Side-chain requirements of a minibinder against a DUF1579 domain-containing protein

The target was a DUF1579 domain-containing protein from Actinomycetes, and the sequence used may represent a single domain of it. Its binding site was formed by strands and loops that presented a mixture of charged, aliphatic and aromatic side chains.

Target sequence: MPASDFDFLIGTWDVEHDRLADTLGPPDGPRLRFRSRVTVQHILDGLGTADETRGTLADGSDFVGFSLRLFNPATDEWAIWWASKSRPGVLDDPVRGRFVDGRGTFVGAAEAGGRAFLARFHWIETGSAHPVWEQDFSFDGGATWEPVNWRMVHTRVDSQ

Starting minibinder, 92 residues: SAEEELAEVNRALALARDYRAQIRALGDTDEEAREALQLAESAISIAKRNRREVRNGHSLSESSFGYFNDNEEVVRALRREVEELKERKRRR

In silico complex, binder last:
Amino acid sequence: MPASDFDFLIGTWDVEHDRLADTLGPPDGPRLRFRSRVTVQHILDGLGTADETRGTLADGSDFVGFSLRLFNPATDEWAIWWASKSRPGVLDDPVRGRFVDGRGTFVGAAEAGGRAFLARFHWIETGSAHPVWEQDFSFDGGATWEPVNWRMVHTRVDSQ
Amino acid sequence: SAEEELAEVNRALALARDYRAQIRALGDTDEEAREALQLAESAISIAKRNRREVRNGHSLSESSFGYFNDNEEVVRALRREVEELKERKRRR
């Protein structure tokens, strides 16, 4: 049942992040590496999930982000939203998509730096001990995609 | 407001430029120093891009922008790299 697509993610995880410092810059530019912890919960009787990921950057300052995932039974699709403490009062436009053969792919329109593009989330390795989230961008309407600019690797913290 | 966003961008730009100057003043040419300079250039580039957006009447708080580098996060990472280079120099 598609509404259970994110069941693998329920629980508490340590997350290792690798993010290009300037996601609109050269793909071989500097990367920020940091860790967070997230607890993912079902909401709306299983029609969604929500989580707040919290970490500490090397200077002791906070990294805090919120994810909302909502399943639409009429379309068999998920929509995924992101908000961060660094942009208070702002909720990003969602990405939308579904899982096919254990891989989730979610695409949305984005704009930054006066440039329109597509943002894509991937959920892969979802049946493994280390589920992976990745982000890439397309600047040509989805014909080609840049290298992954942000990766999150999850390691389960506890069982209950 | 546009005035508040422009002030924030200008502060971020000034900080990034100052950190770049501090790295240059240490005089190191090894890989860690070069990586810190690259991070400084990234922080400056992001701040200039954000300044251009604000000057063109676009709010930085608009949706979709959160998919990108938060200038504050990059500037904080840059500060850490500069402090590490300074501490390394003190130990030498």
């Amino acid at each position: 049942m598609p509404a259970s697509d994110f069941d693998f993610l329920i629980g508490t995880w340590d997350v290792e992040h690798d993010r290009l410092a300037d996601t609109l810059g050269p793909p071989d530019g500097p990367r920020l590496r940091f860790r967070s912890r997230v607890t993912v919960q079902h909401i709306l009787d299983g029609l969604g999930t929500a989580d707040e990921t919290r970490g500490t950057l090397a200077d002791g300052s906070d990294f805090v982000g919120f994810s909302l995932r909502l399943f639409n039974p009429a379309t068999d699709e998920w929509a995924i939203w992101w908000a961060s403490k660094s942009r208070p009062g702002v909720l990003d436009d969602p990405v939308r998509g579904r899982f096919v053969d254990g891989r989730g792919t979610f695409v949305g329109a984005a704009e930054a730096g006066g440039r329109a593009f597509l943002a894509r989330f991937h959920w892969i390795e979802t049946g493994s001990a280390h589920p992976v989230w990745e982000q890439d961008f397309s600047f040509d309407g989805g014909a080609t995609w840049e290298p992954v600019n942000w990766r999150m690797v999850h390691t389960r913290v506890d069982s209950q | 407001s546009a005035e508040e966003e422009l002030a924030e961008v200008n502060r971020a730009l000034a900080l990034a430029r100052d950190y770049r100057a501090q790295i240059r003043a240490l005089g190191d040419t090894d890989e860690e120093a070069r990586e810190a300079l690259q991070l400084a250039e990234s922080a400056i580039s992001i701040a200039k891009r954000n300044r251009r957006e604000v000057r063109n009447g676009h709010s930085l708080s608009e949706s979709s922008f959160g998919y990108f580098n938060d200038n504050e996060e990059v500037v904080r990472a840059l500060r850490r790299e500069v402090e590490e280079l300074k501490e390394r120099k003190r130990r030498r």

All structures and binding outcomes described here were computational predictions, and none was measured experimentally. The starting binder met the target through helix 2, helix 3 and the loop between them. Helix 2 lay against target Asp22, Leu24, Pro30 and Gly113, the loop hydrogen-bonded to target Arg87 and Asp92, and helix 3 extended from a group of target phenylalanines to target Arg19 and Asp59. Every mutation was in the binder, and each variant was compared with the reference, meaning the best design up to that point.

1. Ser42→Tyr, Ile46→His and Arg80→Tyr together had a strongly negative predicted effect, and the starting design remained the reference. In that design, Ser42 grazed target Pro30, Ile46 rested on target Asp22, and Arg80 lay against target Ala58 and Asp59. The variant could not be placed reliably on the target. The rigid rings may have fitted these loop surfaces poorly, but no single mutation could be blamed.

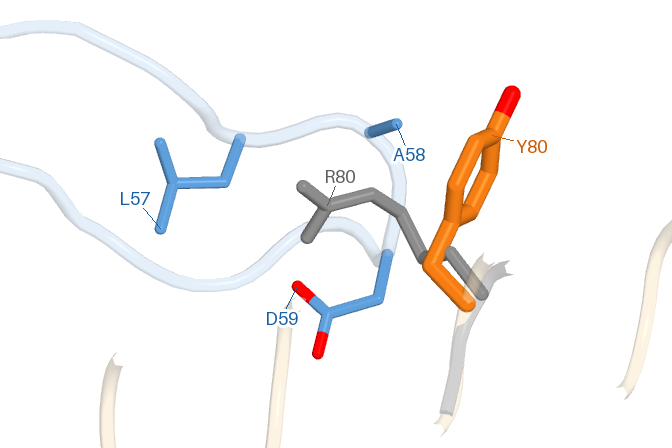
Arg80→Tyr overlaid on the reference pose, with the old side chain in gray, the new one in orange, and target Leu57, Ala58 and Asp59 in blue. In every panel, a dashed line is a polar contact in that particular model; the text counts only contacts that most of the models share.

2. The variant carrying Arg49→His, Ser64→Ala and Phe68→Arg underperformed severely in silico. Arg49 had formed a salt bridge with target Asp22, Ser64 had touched target Ala110 and Glu111, and Phe68 had sat among target Leu24, Ala112, Phe117 and Phe137. No dependable complex emerged. Histidine is shorter than arginine and mostly neutral, so the salt bridge was probably lost, while Arg68 would have brought charge to a nonpolar patch.

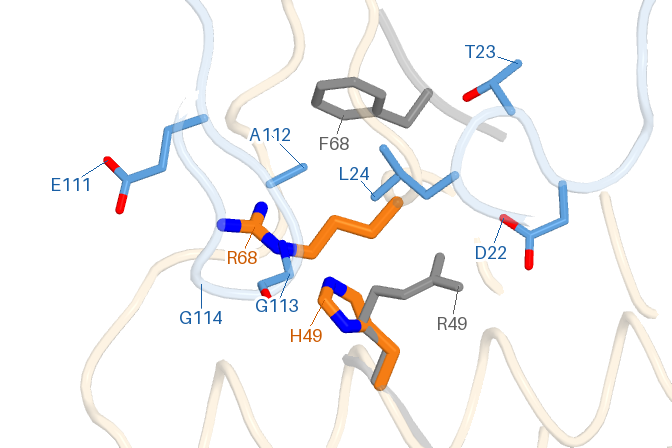
Phe68→Arg and Arg49→His overlaid on the reference pose, near target Asp22, Leu24 and Ala112.

3. With Ser42→Val, Arg49→Asn and Asn69→Gln, the design was expected to be a much weaker binder. The original residues had met target Pro30, Asp22 and Leu24, and Asn69 had also hydrogen-bonded to the backbone of target Thr23. The new binding geometry was uncertain. Removing the positive charge opposite target Asp22 was a plausible cause, although the other mutations may have contributed.

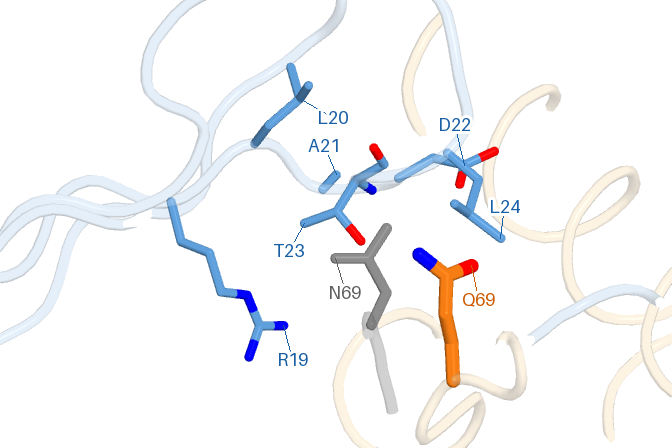
Asn69→Gln overlaid on the reference pose, beside target Asp22, Thr23 and Leu24.

4. The predicted effect of Glu53→Arg, Tyr67→Arg and Phe68→His was large and negative. Glu53 had hydrogen-bonded to the backbone of target Gly113 and Gly114, Tyr67 had leaned on target Phe121, and Phe68 had occupied the neighboring hydrophobic patch. Without a trustworthy pose, it could only be inferred that the charge reversal, the more polar start of helix 3, or both suited this surface poorly.

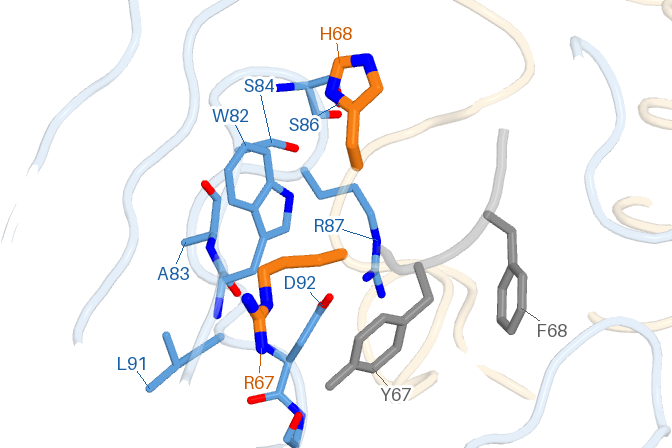
Tyr67→Arg and Phe68→His overlaid on the reference pose, with target Trp82, Arg87 and Asp92.

5. Combining Glu62→Gln with Val74→Trp gave a variant that underperformed by a wide margin in silico. Glu62 had bonded to target Arg87 through its own backbone, which glutamine could in principle also do, and Val74 had only brushed target Arg19, Ala21 and Leu32. The variant had no well-defined placement. Tryptophan may have been too bulky for the space around valine, though its effect was not isolated.

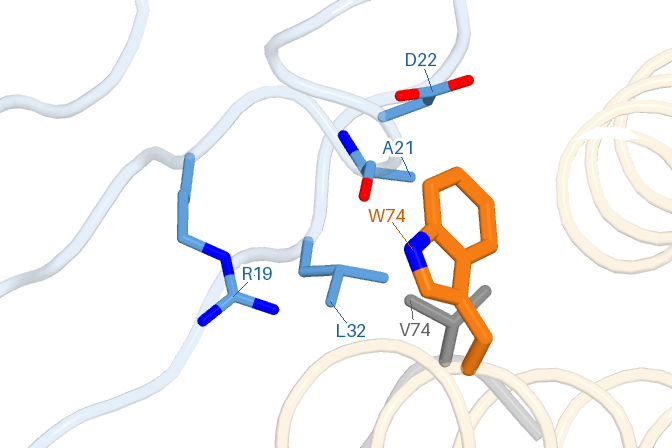
Val74→Trp overlaid on the reference pose, among target Arg19, Ala21 and Leu32.

6. The variant with Ser61→Arg and Asp70→Gln outperformed the starting design in silico and became the reference. Binder position 61 kept its backbone hydrogen bond to target Arg87. Whereas Asp70 had bonded to target Ser86, Gln70 lay against target Thr23 and hydrogen-bonded to its backbone and side chain, and binder His58 gained contact with target Gly113. A longer, neutral amide that both donates and accepts hydrogen bonds may have suited Thr23, but the credit belonged to the pair of mutations.

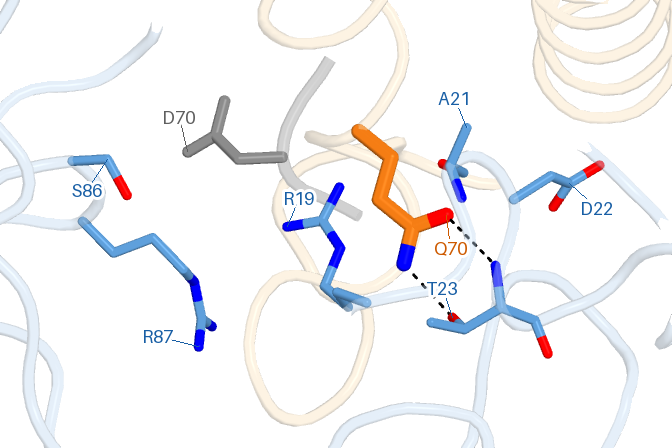
Asp70→Gln with target Arg19, Thr23 and Ser86.

7. On its own, Ala77→Lys had a strongly negative predicted effect. Ala77, in helix 3, had made only glancing contact with target Leu32 and Ala58, and the lysine variant yielded no credible complex. A long, charged side chain probably could not be accommodated beside these nonpolar residues. A position with little contact could thus still be tightly constrained.

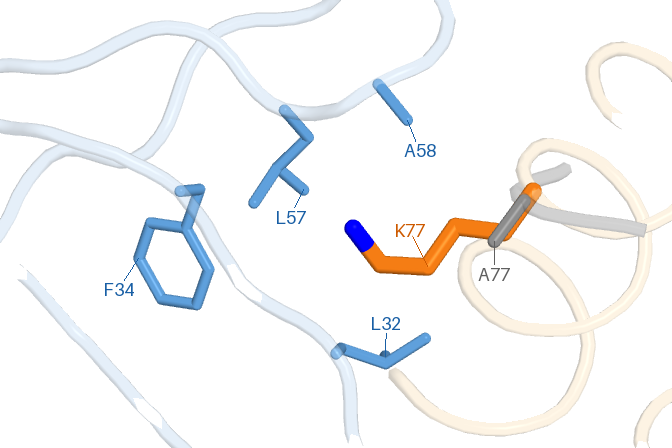
Ala77→Lys overlaid on the reference pose, facing target Leu32, Phe34, Leu57 and Ala58.

8. Ser64→Arg, Phe68→Gln and Arg76→Thr produced what was expected to be a weaker binder. Ser64 had rested on target Ala110 and hydrogen-bonded to the backbone of target Glu111, whereas Arg64 merely skimmed the surface. Gln68 retained contact with target Ala112 and added Leu24. Thr76 touched target Ala58 and Asp59 but lacked the arginine's salt bridge to Asp59 and its hydrogen bond to target Ser61. These polar losses may have outweighed the gains, which included binder Gln38 meeting target Pro30.

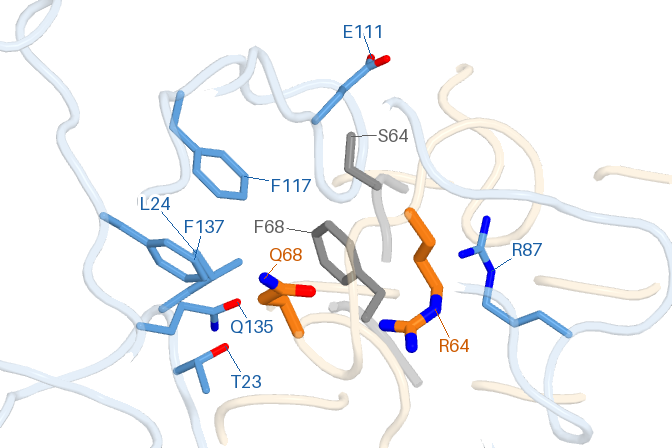
Ser64→Arg and Phe68→Gln with target Leu24, Arg87 and Glu111.

9. A variant bearing Arg76→Lys and Ala77→Gly greatly underperformed in silico. Arg76 had engaged target Asp59 and Ser61, with Ala77 close to target Leu32, but the replacements could not be positioned with confidence. Lysine preserves the charge without arginine's hydrogen-bonding geometry, and glycine tends to destabilize helices, so either mutation could have disturbed this end of helix 3.

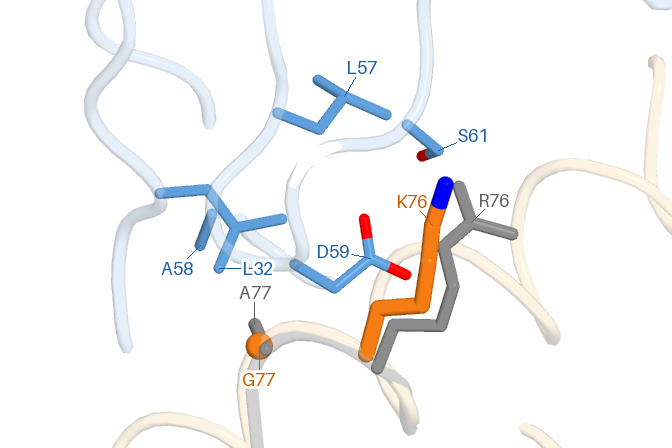
Arg76→Lys and Ala77→Gly overlaid on the reference pose, near target Leu32, Asp59 and Ser61.

10. The single loop mutation Phe65→Leu was expected to give a far weaker binder. Phe65 had contacted target Asp92 and Phe121 while its backbone hydrogen-bonded to Asp92. Leu65 instead touched target Ala110, and the binder shifted, separating its His58 from target Gly113 and costing its Ser64 the contact with target Ala110 and the backbone pairing with target Glu111. Hydrophobicity alone seemed insufficient, and the larger, flat ring probably helped to seat the whole loop.

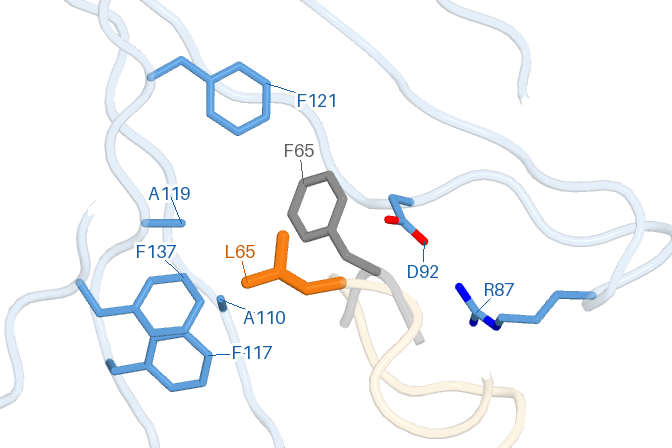
Phe65→Leu with target Asp92, Ala110 and Phe121.

11. For Gly66→Gln, Phe68→Glu and Gln70→Asn, the predicted effect was sharply negative. Gly66 had scarcely reached target Arg87, Phe68 had covered target Ala112, and Gln70 had bonded to target Thr23. No reliable arrangement was found. Possible causes included the loss of glycine's backbone freedom, a carboxylate beside a nonpolar surface, and an amide too short to reach Thr23.

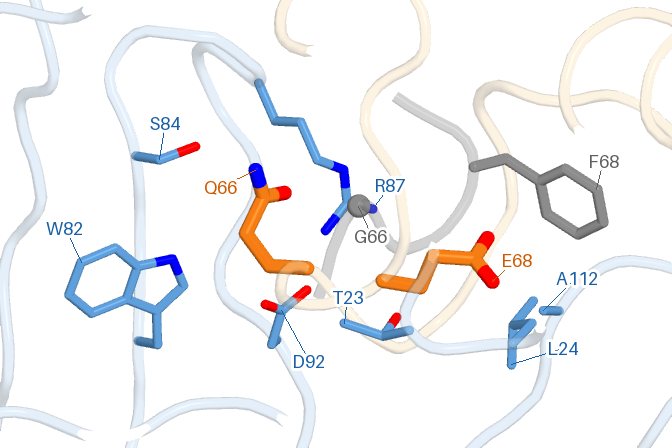
Phe68→Glu and Gly66→Gln overlaid on the reference pose, with target Leu24, Arg87 and Ala112.

12. With Tyr67→His and Phe68→Met, the design underperformed heavily in silico. In the reference, Tyr67 lay against target Phe117 and Phe137 and hydrogen-bonded to target Gln135. His67 reached only target Ala112, Met68 made no persistent contact, and the binder moved, drawing its Ser64 away from target Ala110. The smaller, more polar imidazole may have been a poor partner for the target phenylalanines, although the two mutations were not separated.

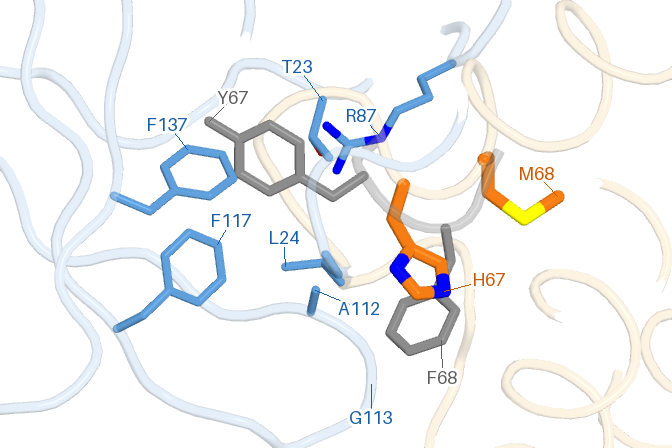
Tyr67→His and Phe68→Met with target Ala112, Phe117 and Phe137.

13. Ile46→Met alone had a large positive predicted effect, and this variant became the reference. Both side chains rested on target Asp22, so the contacts did not explain the gain. Methionine is unbranched, flexible and well suited to helices, and it may have let helix 2 settle more comfortably against the target loop.

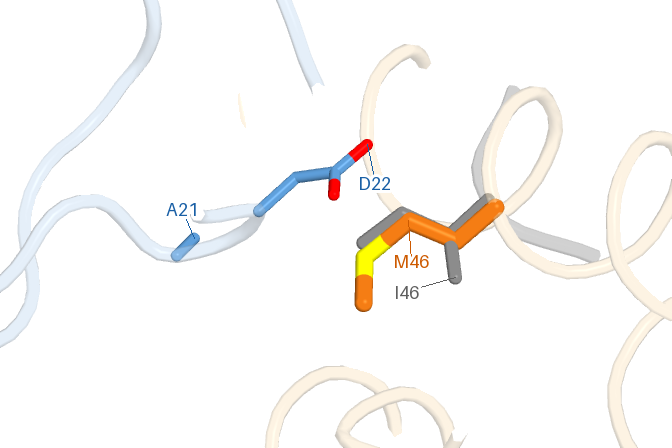
Ile46→Met beside target Ala21 and Asp22.

14. Arg49→Val, Val74→Thr and Arg80→Lys were together expected to make a much weaker binder. Arg49 had paired with target Asp22 and touched Leu24, Val74 had rested on target Ala21, and Arg80 had bonded to the backbone of target Ala58. The variant's pose remained unresolved. Valine could not preserve the salt bridge, which offered one explanation, and the hydroxyl introduced beside target Ala21 offered another.

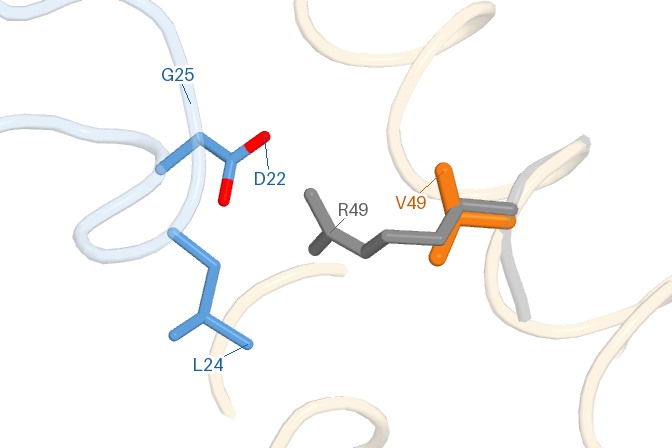
Arg49→Val overlaid on the reference pose, opposite target Asp22, Leu24 and Gly25.

15. The combination of Ser42→Thr, Glu53→Asp and Arg80→Val outperformed the reference in silico and replaced it. The new residues kept their respective contacts with target Pro30, Gly113 and Asp59, while the hydrogen bonds from Glu53 and Arg80 to the backbones of target Gly114 and Ala58 disappeared. Those bonds were apparently dispensable, but the contacts gave no clear reason for the improvement. Threonine's extra methyl group beside the proline ring was one possible contribution.

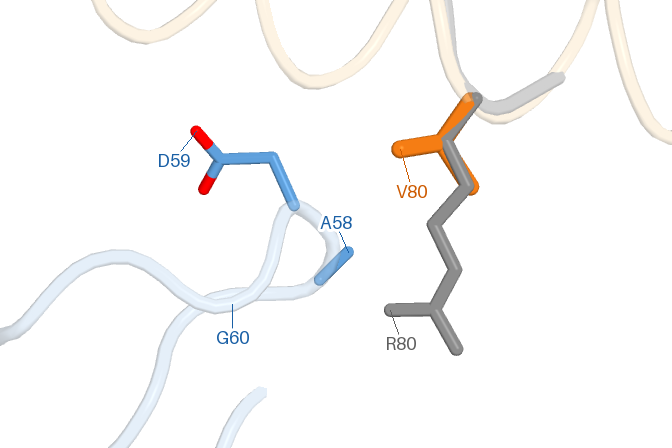
Arg80→Val with target Ala58, Asp59 and Gly60.

16. Introducing Met46→Tyr, Asp53→Pro and Arg61→His had a severely negative predicted effect. Met46 had touched target Asp22, Asp53 had touched target Gly113, and the Arg61 backbone had bonded to target Arg87. No convincing complex was obtained. Proline, which lacks a backbone amide hydrogen, may have distorted helix 2, and tyrosine may have crowded the target loop.

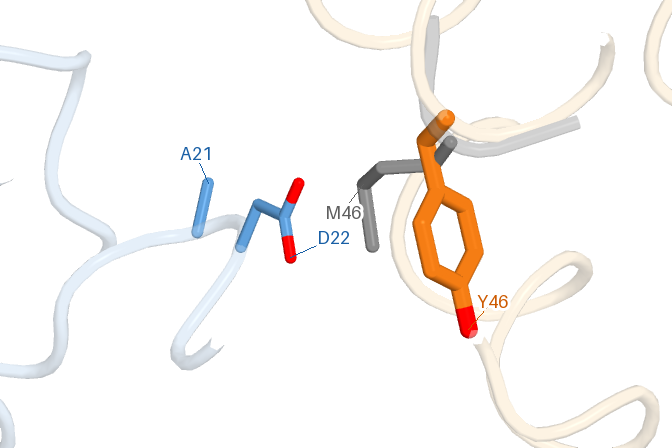
Met46→Tyr overlaid on the reference pose, beside target Ala21 and Asp22.

17. The variant with Tyr67→Phe and Phe68→Gly performed about as well as the reference in silico and was not carried forward. Phe67 maintained the contacts with target Phe117 and Phe137 and added Ala112, whereas Gly68 lost those with target Leu24 and Ala112. Neither the tyrosine hydroxyl nor the ring at binder position 68 appeared essential in this combination, perhaps because Phe67 covered part of the vacated surface.

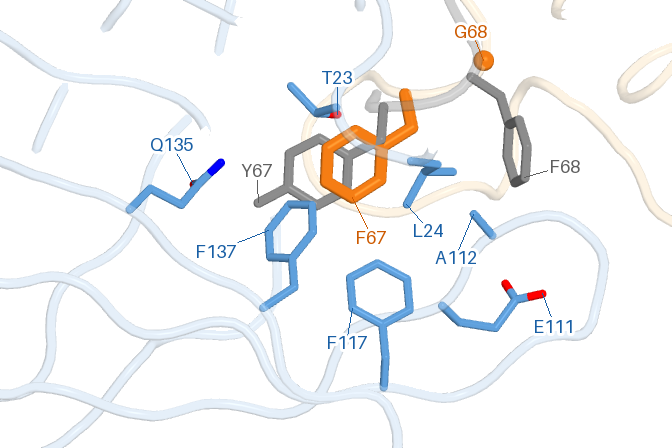
Tyr67→Phe and Phe68→Gly with target Leu24, Ala112, Phe117 and Phe137.

The best design overall was variant 15, which was expected to be a far stronger binder than the starting design. It carried Ser42→Thr, Ile46→Met, Glu53→Asp, Ser61→Arg, Asp70→Gln and Arg80→Val.

Final sequence: SAEEELAEVNRALALARDYRAQIRALGDTDEEAREALQLAETAISMAKRNRRDVRNGHSLRESSFGYFNQNEEVVRALRVEVEELKERKRRR

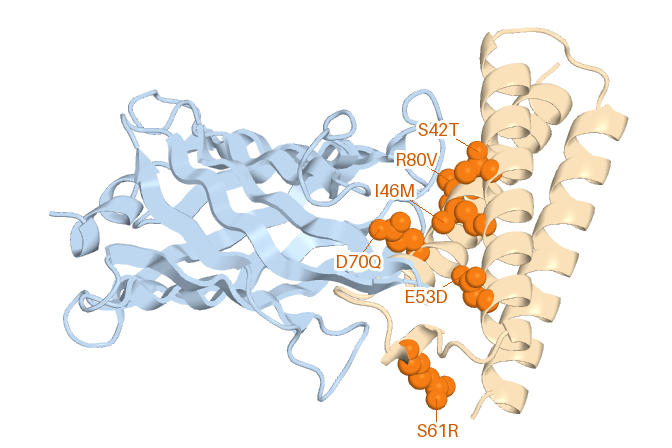
The final complex, with the target in pale blue, the binder in pale orange, and side chains differing from the start as orange spheres.

Against this target, the predictions favored a binder that engaged the target's Ala21 to Leu24 loop with both helices. On helix 2, this meant methionine at position 46, the only gain traced to a single mutation, and arginine at 49 to pair with target Asp22. On helix 3, the favored design placed glutamine at 70 against target Thr23 and valine at 74 against target Ala21, while binder Glu73 and Arg76 formed salt bridges with target Arg19 and Asp59. Around the binder loop, the predictions favored phenylalanine at 65, tyrosine or phenylalanine at 67 against target Phe117 and Phe137, and serine at 64 along the backbone of target Glu111. Threonine at 42, aspartate at 53 and valine at 80 were favored as a set.

The clearest binder substitutions to avoid were leucine at 65 and lysine in place of the small alanine at 77. With less certainty, because the mutations came in groups, the predictions also disfavored replacing Arg49 or Arg76, placing rings at 42, 46 or 74, introducing charge at 67 or 68, and putting proline at 53 or glycine at 77.